# Reading a minibinder interface with TsaE

The target is the bacterial tRNA threonylcarbamoyladenosine biosynthesis protein TsaE.

Target sequence: MTNIDDYIGREIETGSENETKALGREIVGMLGEGSVVALVGELGAGKTVFIKGMAEGLGIKDLVSSPSFIIVNFYLGRLPLAHLDLYRLSEIDAISDGIYEYLLEDGITAVEWADRAPSIIPDEAIKIEIEVKGVNKRLIRISIW

Starting binder: NLPPFKDEEEAGREFQRLQEKAKREKLTPEQIRELARELAERAEDEEYADLILKIFDKLAALR

Predicted structure:
């Protein structure tokens, strides 16, 4: 059985959006209920592409797009998926707006721009840091938050 | 009264439809909980039905 522990501490290079998406699909397959995936990276690095892969791994066929203006979208597959985007929030705003209440206890939560409000991210969350290395090249670092 | 979901893909599509309805029509938390019960009744698996109820609780909290 492949498990997430084998990925913690790894750096993985992807050469296309499809490869980044495939990694998201693979990672979510190793996660259980209550898991939080905290994504960090510059605008356009591939955070939403990674989350689309996670959605595919959950059997979600709807388009997954960044919810940046509405903060959160929910989806249902074999588990619920909550997709949060903190791009437009400060940590104080996220706390006062109760954003942590949208983390799923019985599903998977993916948080874009997680470093905007680090205190709402659980200590056990999987951190996915995406660095742009070229036009189609990304370096993806997988760690514990 | 509706037939069980064929698969989780259908359940996901129905959830998205109802989430959009709830937003568009500005449904109350009570109305959202009724949608949750209707959808959960279509799940043959009790654990899956419970997941449906819980995700709708999160949706109701957005209101």
């Amino acid at each position: 059985m492949t498990n997430i522990d084998d990925y913690i501490g790894r750096e993985i290079e992807t050469g296309s959006e499809n490869e980044t998406k495939a990694l998201g699909r693979e990672i979510v397959g190793m996660l259980g209920e209550g898991s939080v995936v905290a994504l960090v990276g510059e605008l356009g690095a591939g955070k939403t592409v990674f989350i689309k892969g996670m959605a595919e791994g959950l059997g979600i066929k709807d388009l997954v797009s960044s919810p940046s203006f509405i903060i959160v979208n929910f989806y249902l597959g074999r588990l619920p998926l909550a997709h949060l985007d903190l791009y437009r929030l400060s940590e104080i705003d996220a706390i006062s707006d109760g954003i942590y209440e949208y983390l799923l206890e019985d599903g998977i939560t993916a948080v874009e721009w997680a470093d905007r409000a680090p205190s709402i991210i659980p200590d056990e969350a999987i951190k996915i840091e995406i660095e742009v290395k070229g036009v189609n090249k990304r370096l993806i670092r997988i760690s514990i938050w | 009264n509706l037939p069980p979901f064929k698969d989780e893909e259908e359940a996901g599509r129905e959830f998205q439809r109802l989430q959009e309805k709830a937003k568009r029509e500005k449904l109350t938390p009570e109305q959202i909980r009724e949608l949750a019960r209707e959808l959960a009744e279509r799940a043959e698996d009790e654990e899956y039905a419970d997941l449906i109820l819980k995700i709708f609780d999160k949706l109701a909290a957005l209101r």

All structures and outcomes here are computed predictions, and real binding may differ.

## Around target Leu76 and Arg78

Problem: Binder Ile52, on helix 3, rests against target Leu76. What happens to binding with phenylalanine in place of Ile52?

Solution: Predicted binding decreases sharply, and the binder cannot be placed reliably. The ring may be too bulky here. The starting design remains the current lead.

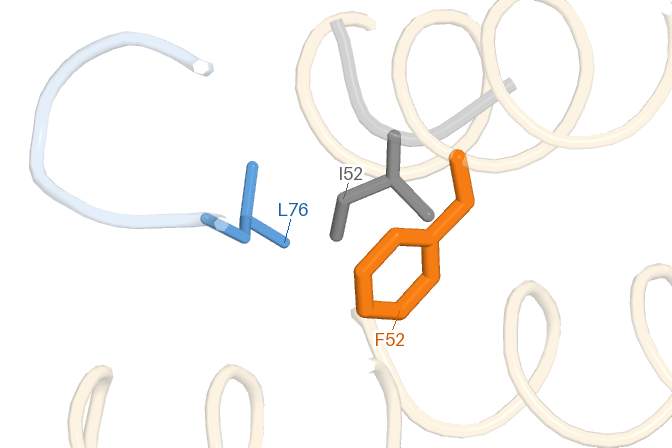
Phenylalanine in place of Ile52 beside target Leu76, with the old side chain gray, the new orange and the target blue. Dashes in these pictures mark polar contacts in a single prediction; a bond that most other predictions lack is treated as absent in the text.

Problem: Binder Phe15, on helix 1, lies across target strand residues Phe74, Tyr75 and Leu76. With tyrosine in place of Phe15, does binding go down?

Solution: Yes, predicted binding falls steeply. Tyrosine keeps those neighbors and hydrogen-bonds to the target's Phe74 backbone, so the contacts leave the loss unexplained.

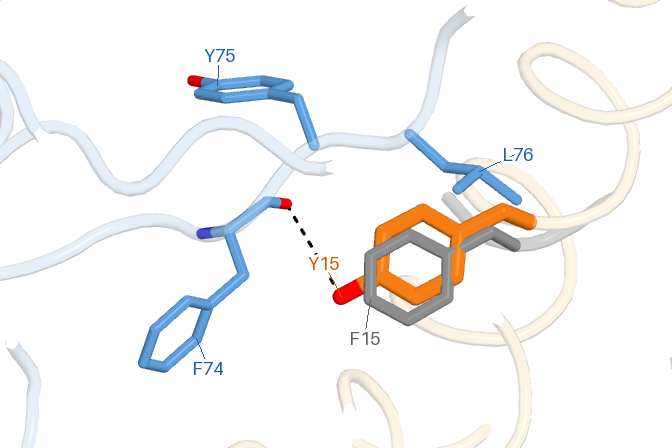
Tyrosine in place of Phe15, with target Phe74, Tyr75 and Leu76.

Problem: Binder Glu8, on helix 1, touches target Arg78. Is there any benefit from leucine in place of Glu8?

Solution: Yes, a predicted benefit. Leucine meets target Gly77 and Arg78, perhaps suiting the nonpolar parts of that loop. This variant becomes the current lead.

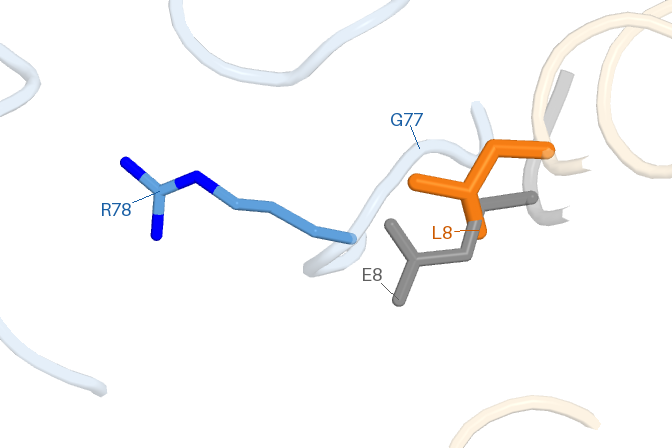
Leucine in place of Glu8, with target Gly77 and Arg78.

## Target Phe74 and its surroundings

Problem: Binder Phe15, Gln19 and Lys58 all contact target Phe74, which binder Leu59 grazes. Is binding better or worse with tyrosine, arginine, asparagine and isoleucine in their respective places?

Solution: Much worse in the prediction, with no dependable arrangement of the complex. Tyr15 is harmful alone, so the other changes cannot be judged.

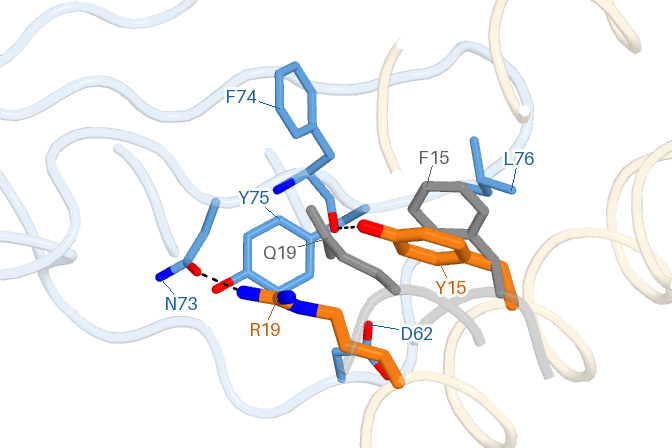
Tyrosine and arginine in place of Phe15 and Gln19, near target Asn73 through Leu76.

Problem: Binder Glu9 touches target Lys61, Phe15 the target strand, Leu51 target Pro80 and Asp106, and Lys58 target Phe74 and the loop around Leu104. How does a variant with tryptophan, tyrosine, glutamine and tryptophan in their respective places stack up?

Solution: Far behind the current lead in predicted binding, and its placement is uncertain. Tyr15 could suffice, though tryptophan also cannot reproduce Lys58's salt bridge to target Glu105.

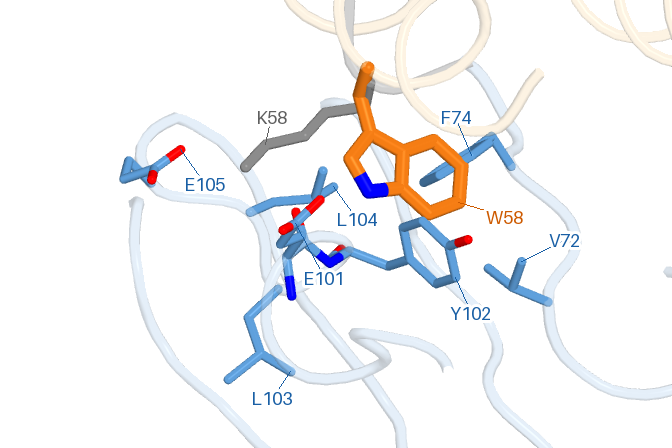
Tryptophan in place of Lys58, laid onto the earlier pose near target Phe74 and Glu101 through Glu105.

Problem: Binder Lys23 hydrogen-bonds to the target's Asn73 and Val72 backbone. If we put histidine in place of Lys23, does binding drop?

Solution: No, it is predicted to hold steady. Histidine makes no lasting contact, suggesting those bonds contribute little. The current lead stands.

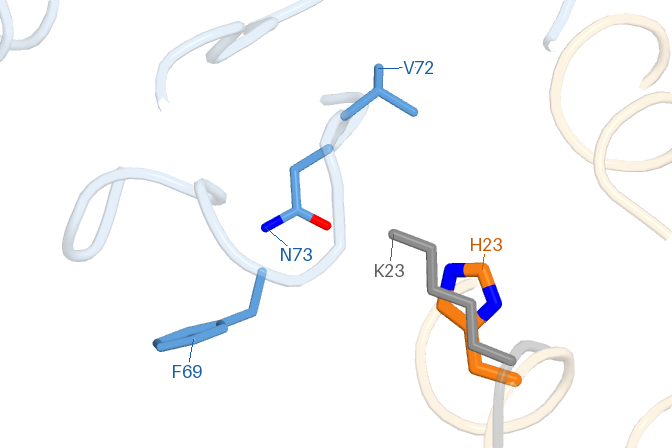
Histidine in place of Lys23, with target Val72 and Asn73.

Problem: Binder Lys23 makes those same bonds, Ala36 and Glu47 have no stable target partner, and Ile55 meets target Phe74 and Pro80. What happens with histidine, glycine, arginine and leucine in their respective places?

Solution: Predicted binding increases, and all four changes enter the current lead. Arg47 forms a salt bridge with target Glu33, while Leu55 keeps the old neighbors and adds target Leu76. His23 and Gly36 make no lasting contact. Charge pairing or fuller hydrophobic packing could explain the gain, but neither is isolated.

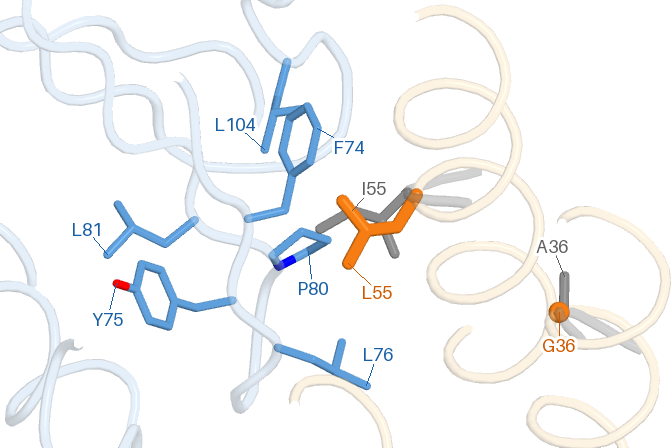
Leucine and glycine in place of Ile55 and Ala36, with target Phe74, Leu76 and Pro80.

## Helix 1 and the target strand

Problem: Binder Leu8 touches target Arg78, Gln16 meets target Tyr75, Gly36 has no partner, and Arg47 pairs with target Glu33. With isoleucine, asparagine, alanine and aspartate in their respective places, does binding go down?

Solution: Yes, the predicted drop is large. Ile8 shifts to target Gly77, Asn16 adds target Asp62, and the salt bridge disappears. Binder Phe15 loses target Tyr75, and binder Tyr48 loses target Leu76 and Gly77. Asp47 might repel target Glu33, but no single change can be blamed.

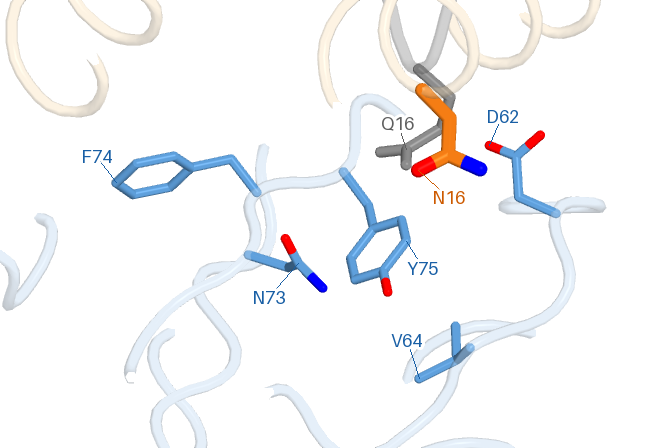
Asparagine in place of Gln16, with target Asp62 and Tyr75.

Problem: Binder Gln16 leans on target Tyr75. Is anything gained from serine in place of Gln16?

Solution: No predicted benefit, no harm. Serine hydrogen-bonds to target Asp62 instead, possibly an even trade. Gln16 stays.

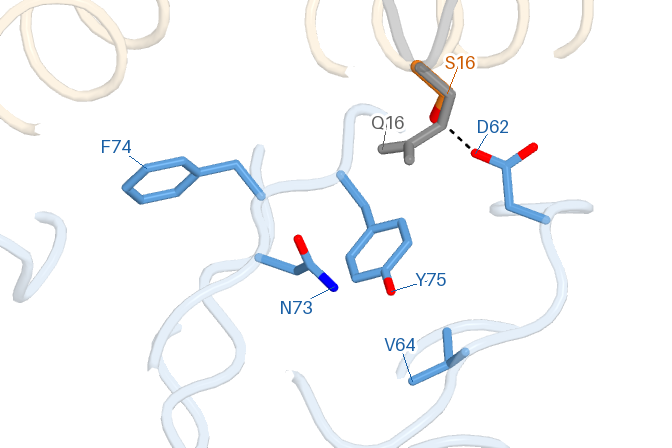
Serine in place of Gln16, with target Asp62 and Tyr75.

Problem: Binder Gly12 grazes target Leu76, Phe15 and Leu55 both cover target Phe74 and Leu76, and Ala61 brushes target Tyr102. Is binding better or worse with aspartate, methionine, lysine and glutamine in their respective places?

Solution: Worse; modelled binding drops heavily, and no convincing complex emerges. Burying the charges of Asp12 and Lys55 against hydrophobic residues is plausibly costly, though Met15 may also contribute.

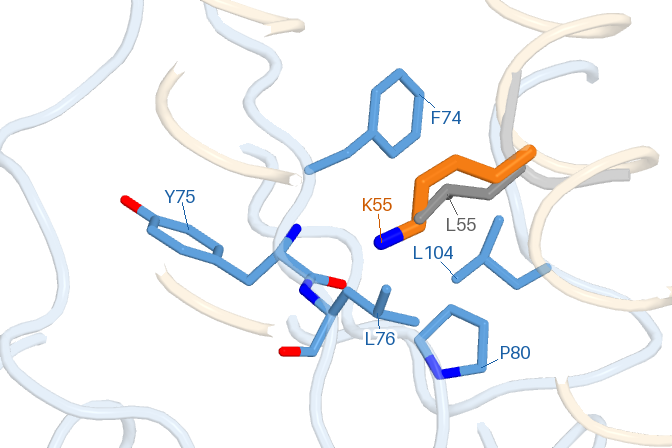
Lysine in place of Leu55, laid onto the earlier pose near target Phe74, Leu76 and Pro80.

Problem: Binder Phe15 spans target Phe74 through Leu76. How does methionine in place of Phe15, alone, compare with the current lead?

Solution: Far behind it in predicted binding. Methionine retains target Phe74 and Leu76 but misses Tyr75, and binder Lys58 loses its hydrogen bond to target Leu103. New contacts elsewhere on helix 1 do not compensate. Being hydrophobic is apparently not enough here.

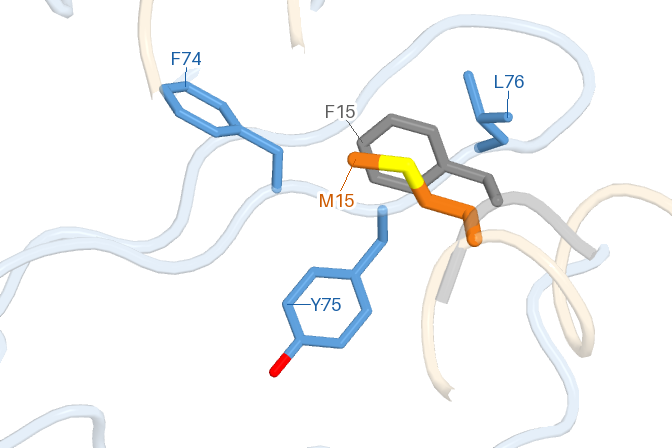
Methionine in place of Phe15, with target Phe74, Tyr75 and Leu76.

Problem: Binder Gln19 lies against target Phe74 and hydrogen-bonds to its backbone. If we put glutamate in place of Gln19, does binding fall?

Solution: No, it is expected to hold steady. Glutamate only skims target Phe74, so the hydrogen bond seems dispensable. Gln19 stays.

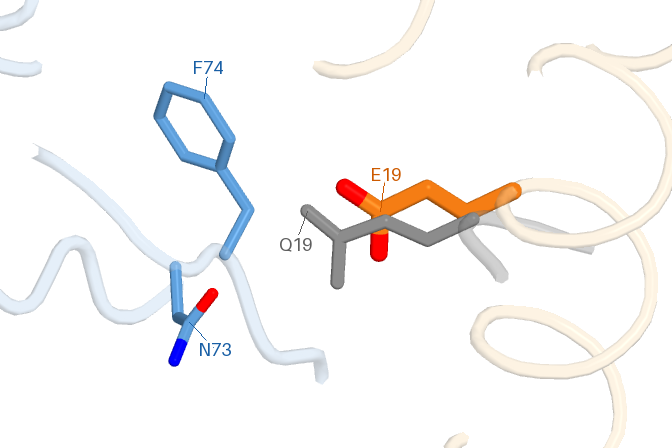
Glutamate in place of Gln19, with target Asn73 and Phe74.

## The target's charged loops

Problem: Binder Lys54 forms a salt bridge with target Asp106. What happens with arginine in place of Lys54?

Solution: Predicted binding decreases. The bridge survives, but binder Lys58 loses its hydrogen bond to the target's Leu103 backbone. The larger charged group may disturb the fit along this loop.

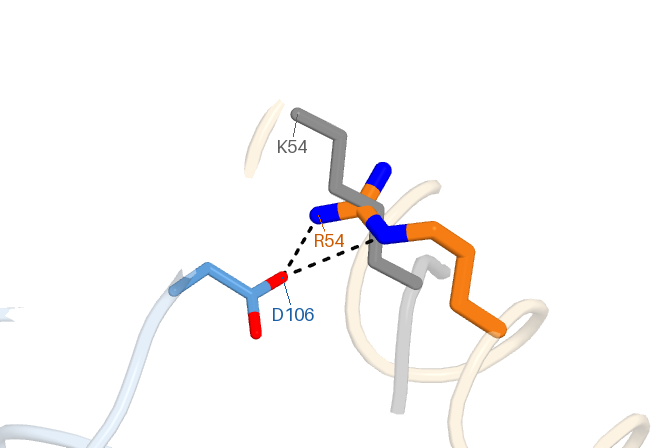
Arginine in place of Lys54, with target Asp106.

Problem: Binder Glu9 sits against target Lys61. With arginine in place of Glu9, does binding go down?

Solution: Yes, predicted binding goes down. Arginine still touches target Lys61, and the neighboring positive charges probably repel.

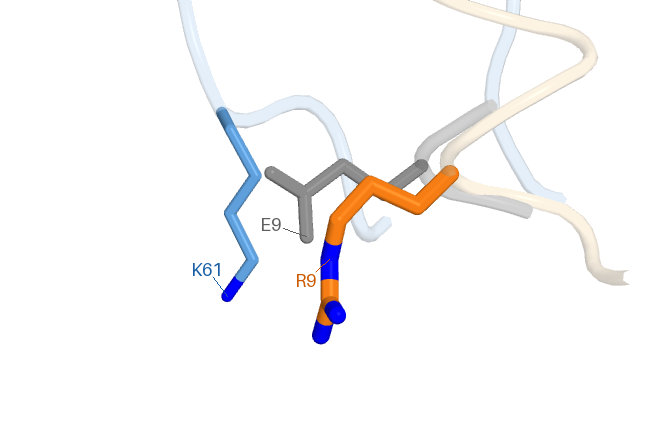
Arginine in place of Glu9, with target Lys61.

## The binder's aromatic residues and their neighbors

Problem: Binder Leu8 meets target Arg78, Gln16 target Tyr75, Arg47 target Glu33, and Tyr48 target Leu76 through Arg78. Is there any benefit from threonine, valine, histidine and leucine in their respective places?

Solution: Neither benefit nor harm is predicted, and the current lead stands. Thr8 and His47 lack stable partners, Leu48 only brushes target Leu76, and binder Ile52 loses that residue. Meanwhile Val16 adds target Asp62 and binder Leu51 reaches target Leu76, so repacking may offset the losses.

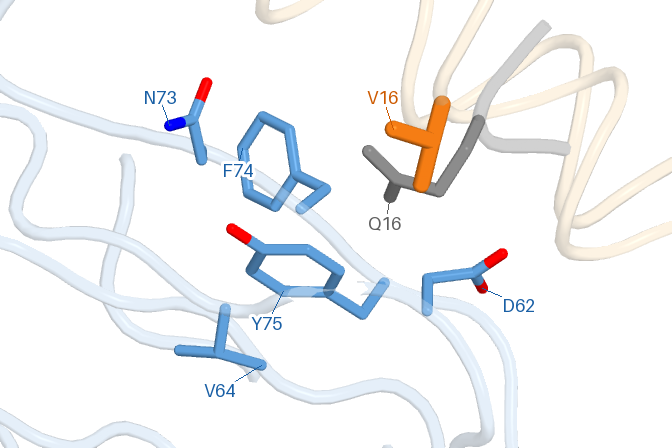
Valine in place of Gln16, with target Asp62 and Tyr75.

Problem: Binder Phe15 covers target Phe74, Tyr75 and Leu76. Is binding better or worse with arginine in place of Phe15?

Solution: Far worse by prediction, with no trustworthy placement. A charge probably suits this largely nonpolar patch poorly. Together with tyrosine and methionine, this suggests a need for a flat, wholly nonpolar ring.

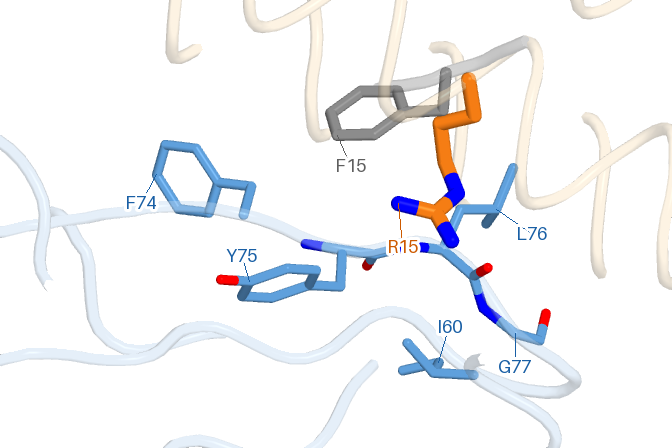
Arginine in place of Phe15, laid onto the earlier pose near target Phe74, Tyr75 and Leu76.

Problem: Binder Tyr48 touches target Leu76 and Arg78 and hydrogen-bonds to the target's Gly77 backbone. How does phenylalanine in place of Tyr48 stack up?

Solution: Roughly level in predicted binding. The ring keeps only target Leu76, and contacts shift elsewhere, suggesting the hydroxyl is optional. Tyr48 stays.

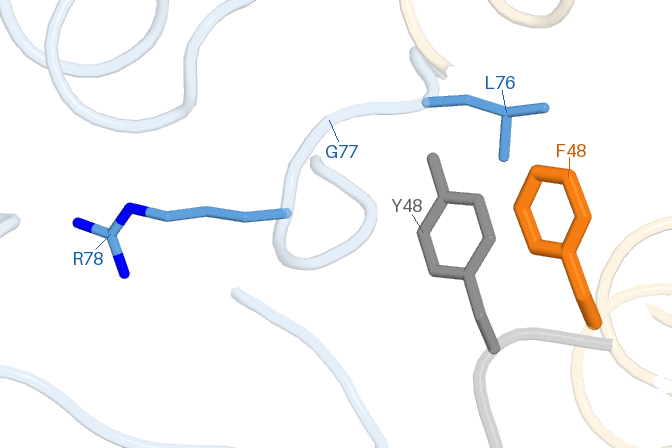
Phenylalanine in place of Tyr48, with target Leu76, Gly77 and Arg78.

## The whole interface

The best design has leucine in place of Glu8, histidine in place of Lys23, glycine in place of Ala36, arginine in place of Glu47 and leucine in place of Ile55. It is predicted to bind better than the start, with a confidently modelled interface.

Final binder: NLPPFKDLEEAGREFQRLQEKAHREKLTPEQIRELGRELAERAEDERYADLILKLFDKLAALR

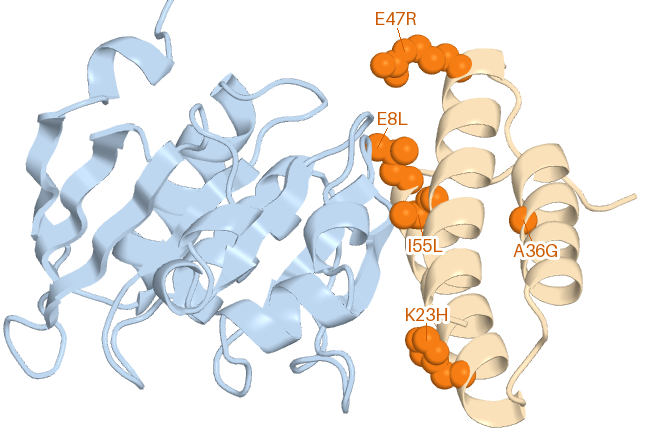
The final complex, with the target pale blue, the binder pale orange and the changed side chains as orange spheres.

The predictions favor nonpolar cover for target Phe74, Leu76 and Pro80, supplied by binder Phe15, Ile52 and Leu55. Around this center they favor binder Leu8 over glutamate, Glu9 over arginine beside target Lys61, and Lys54 over arginine at target Asp106. Binder Arg47 and Leu55 belong to a favorable combination, though their separate contributions are unknown. Binder Lys58 holds the target's loop backbone but is never changed alone.

Binder positions 16, 19, 23 and 48 tolerate the single changes tried, even when hydrogen bonds are lost. The predictions argue against replacing binder Phe15, putting a bulky ring at position 52, setting like charges together and, less certainly, burying charge in the hydrophobic center.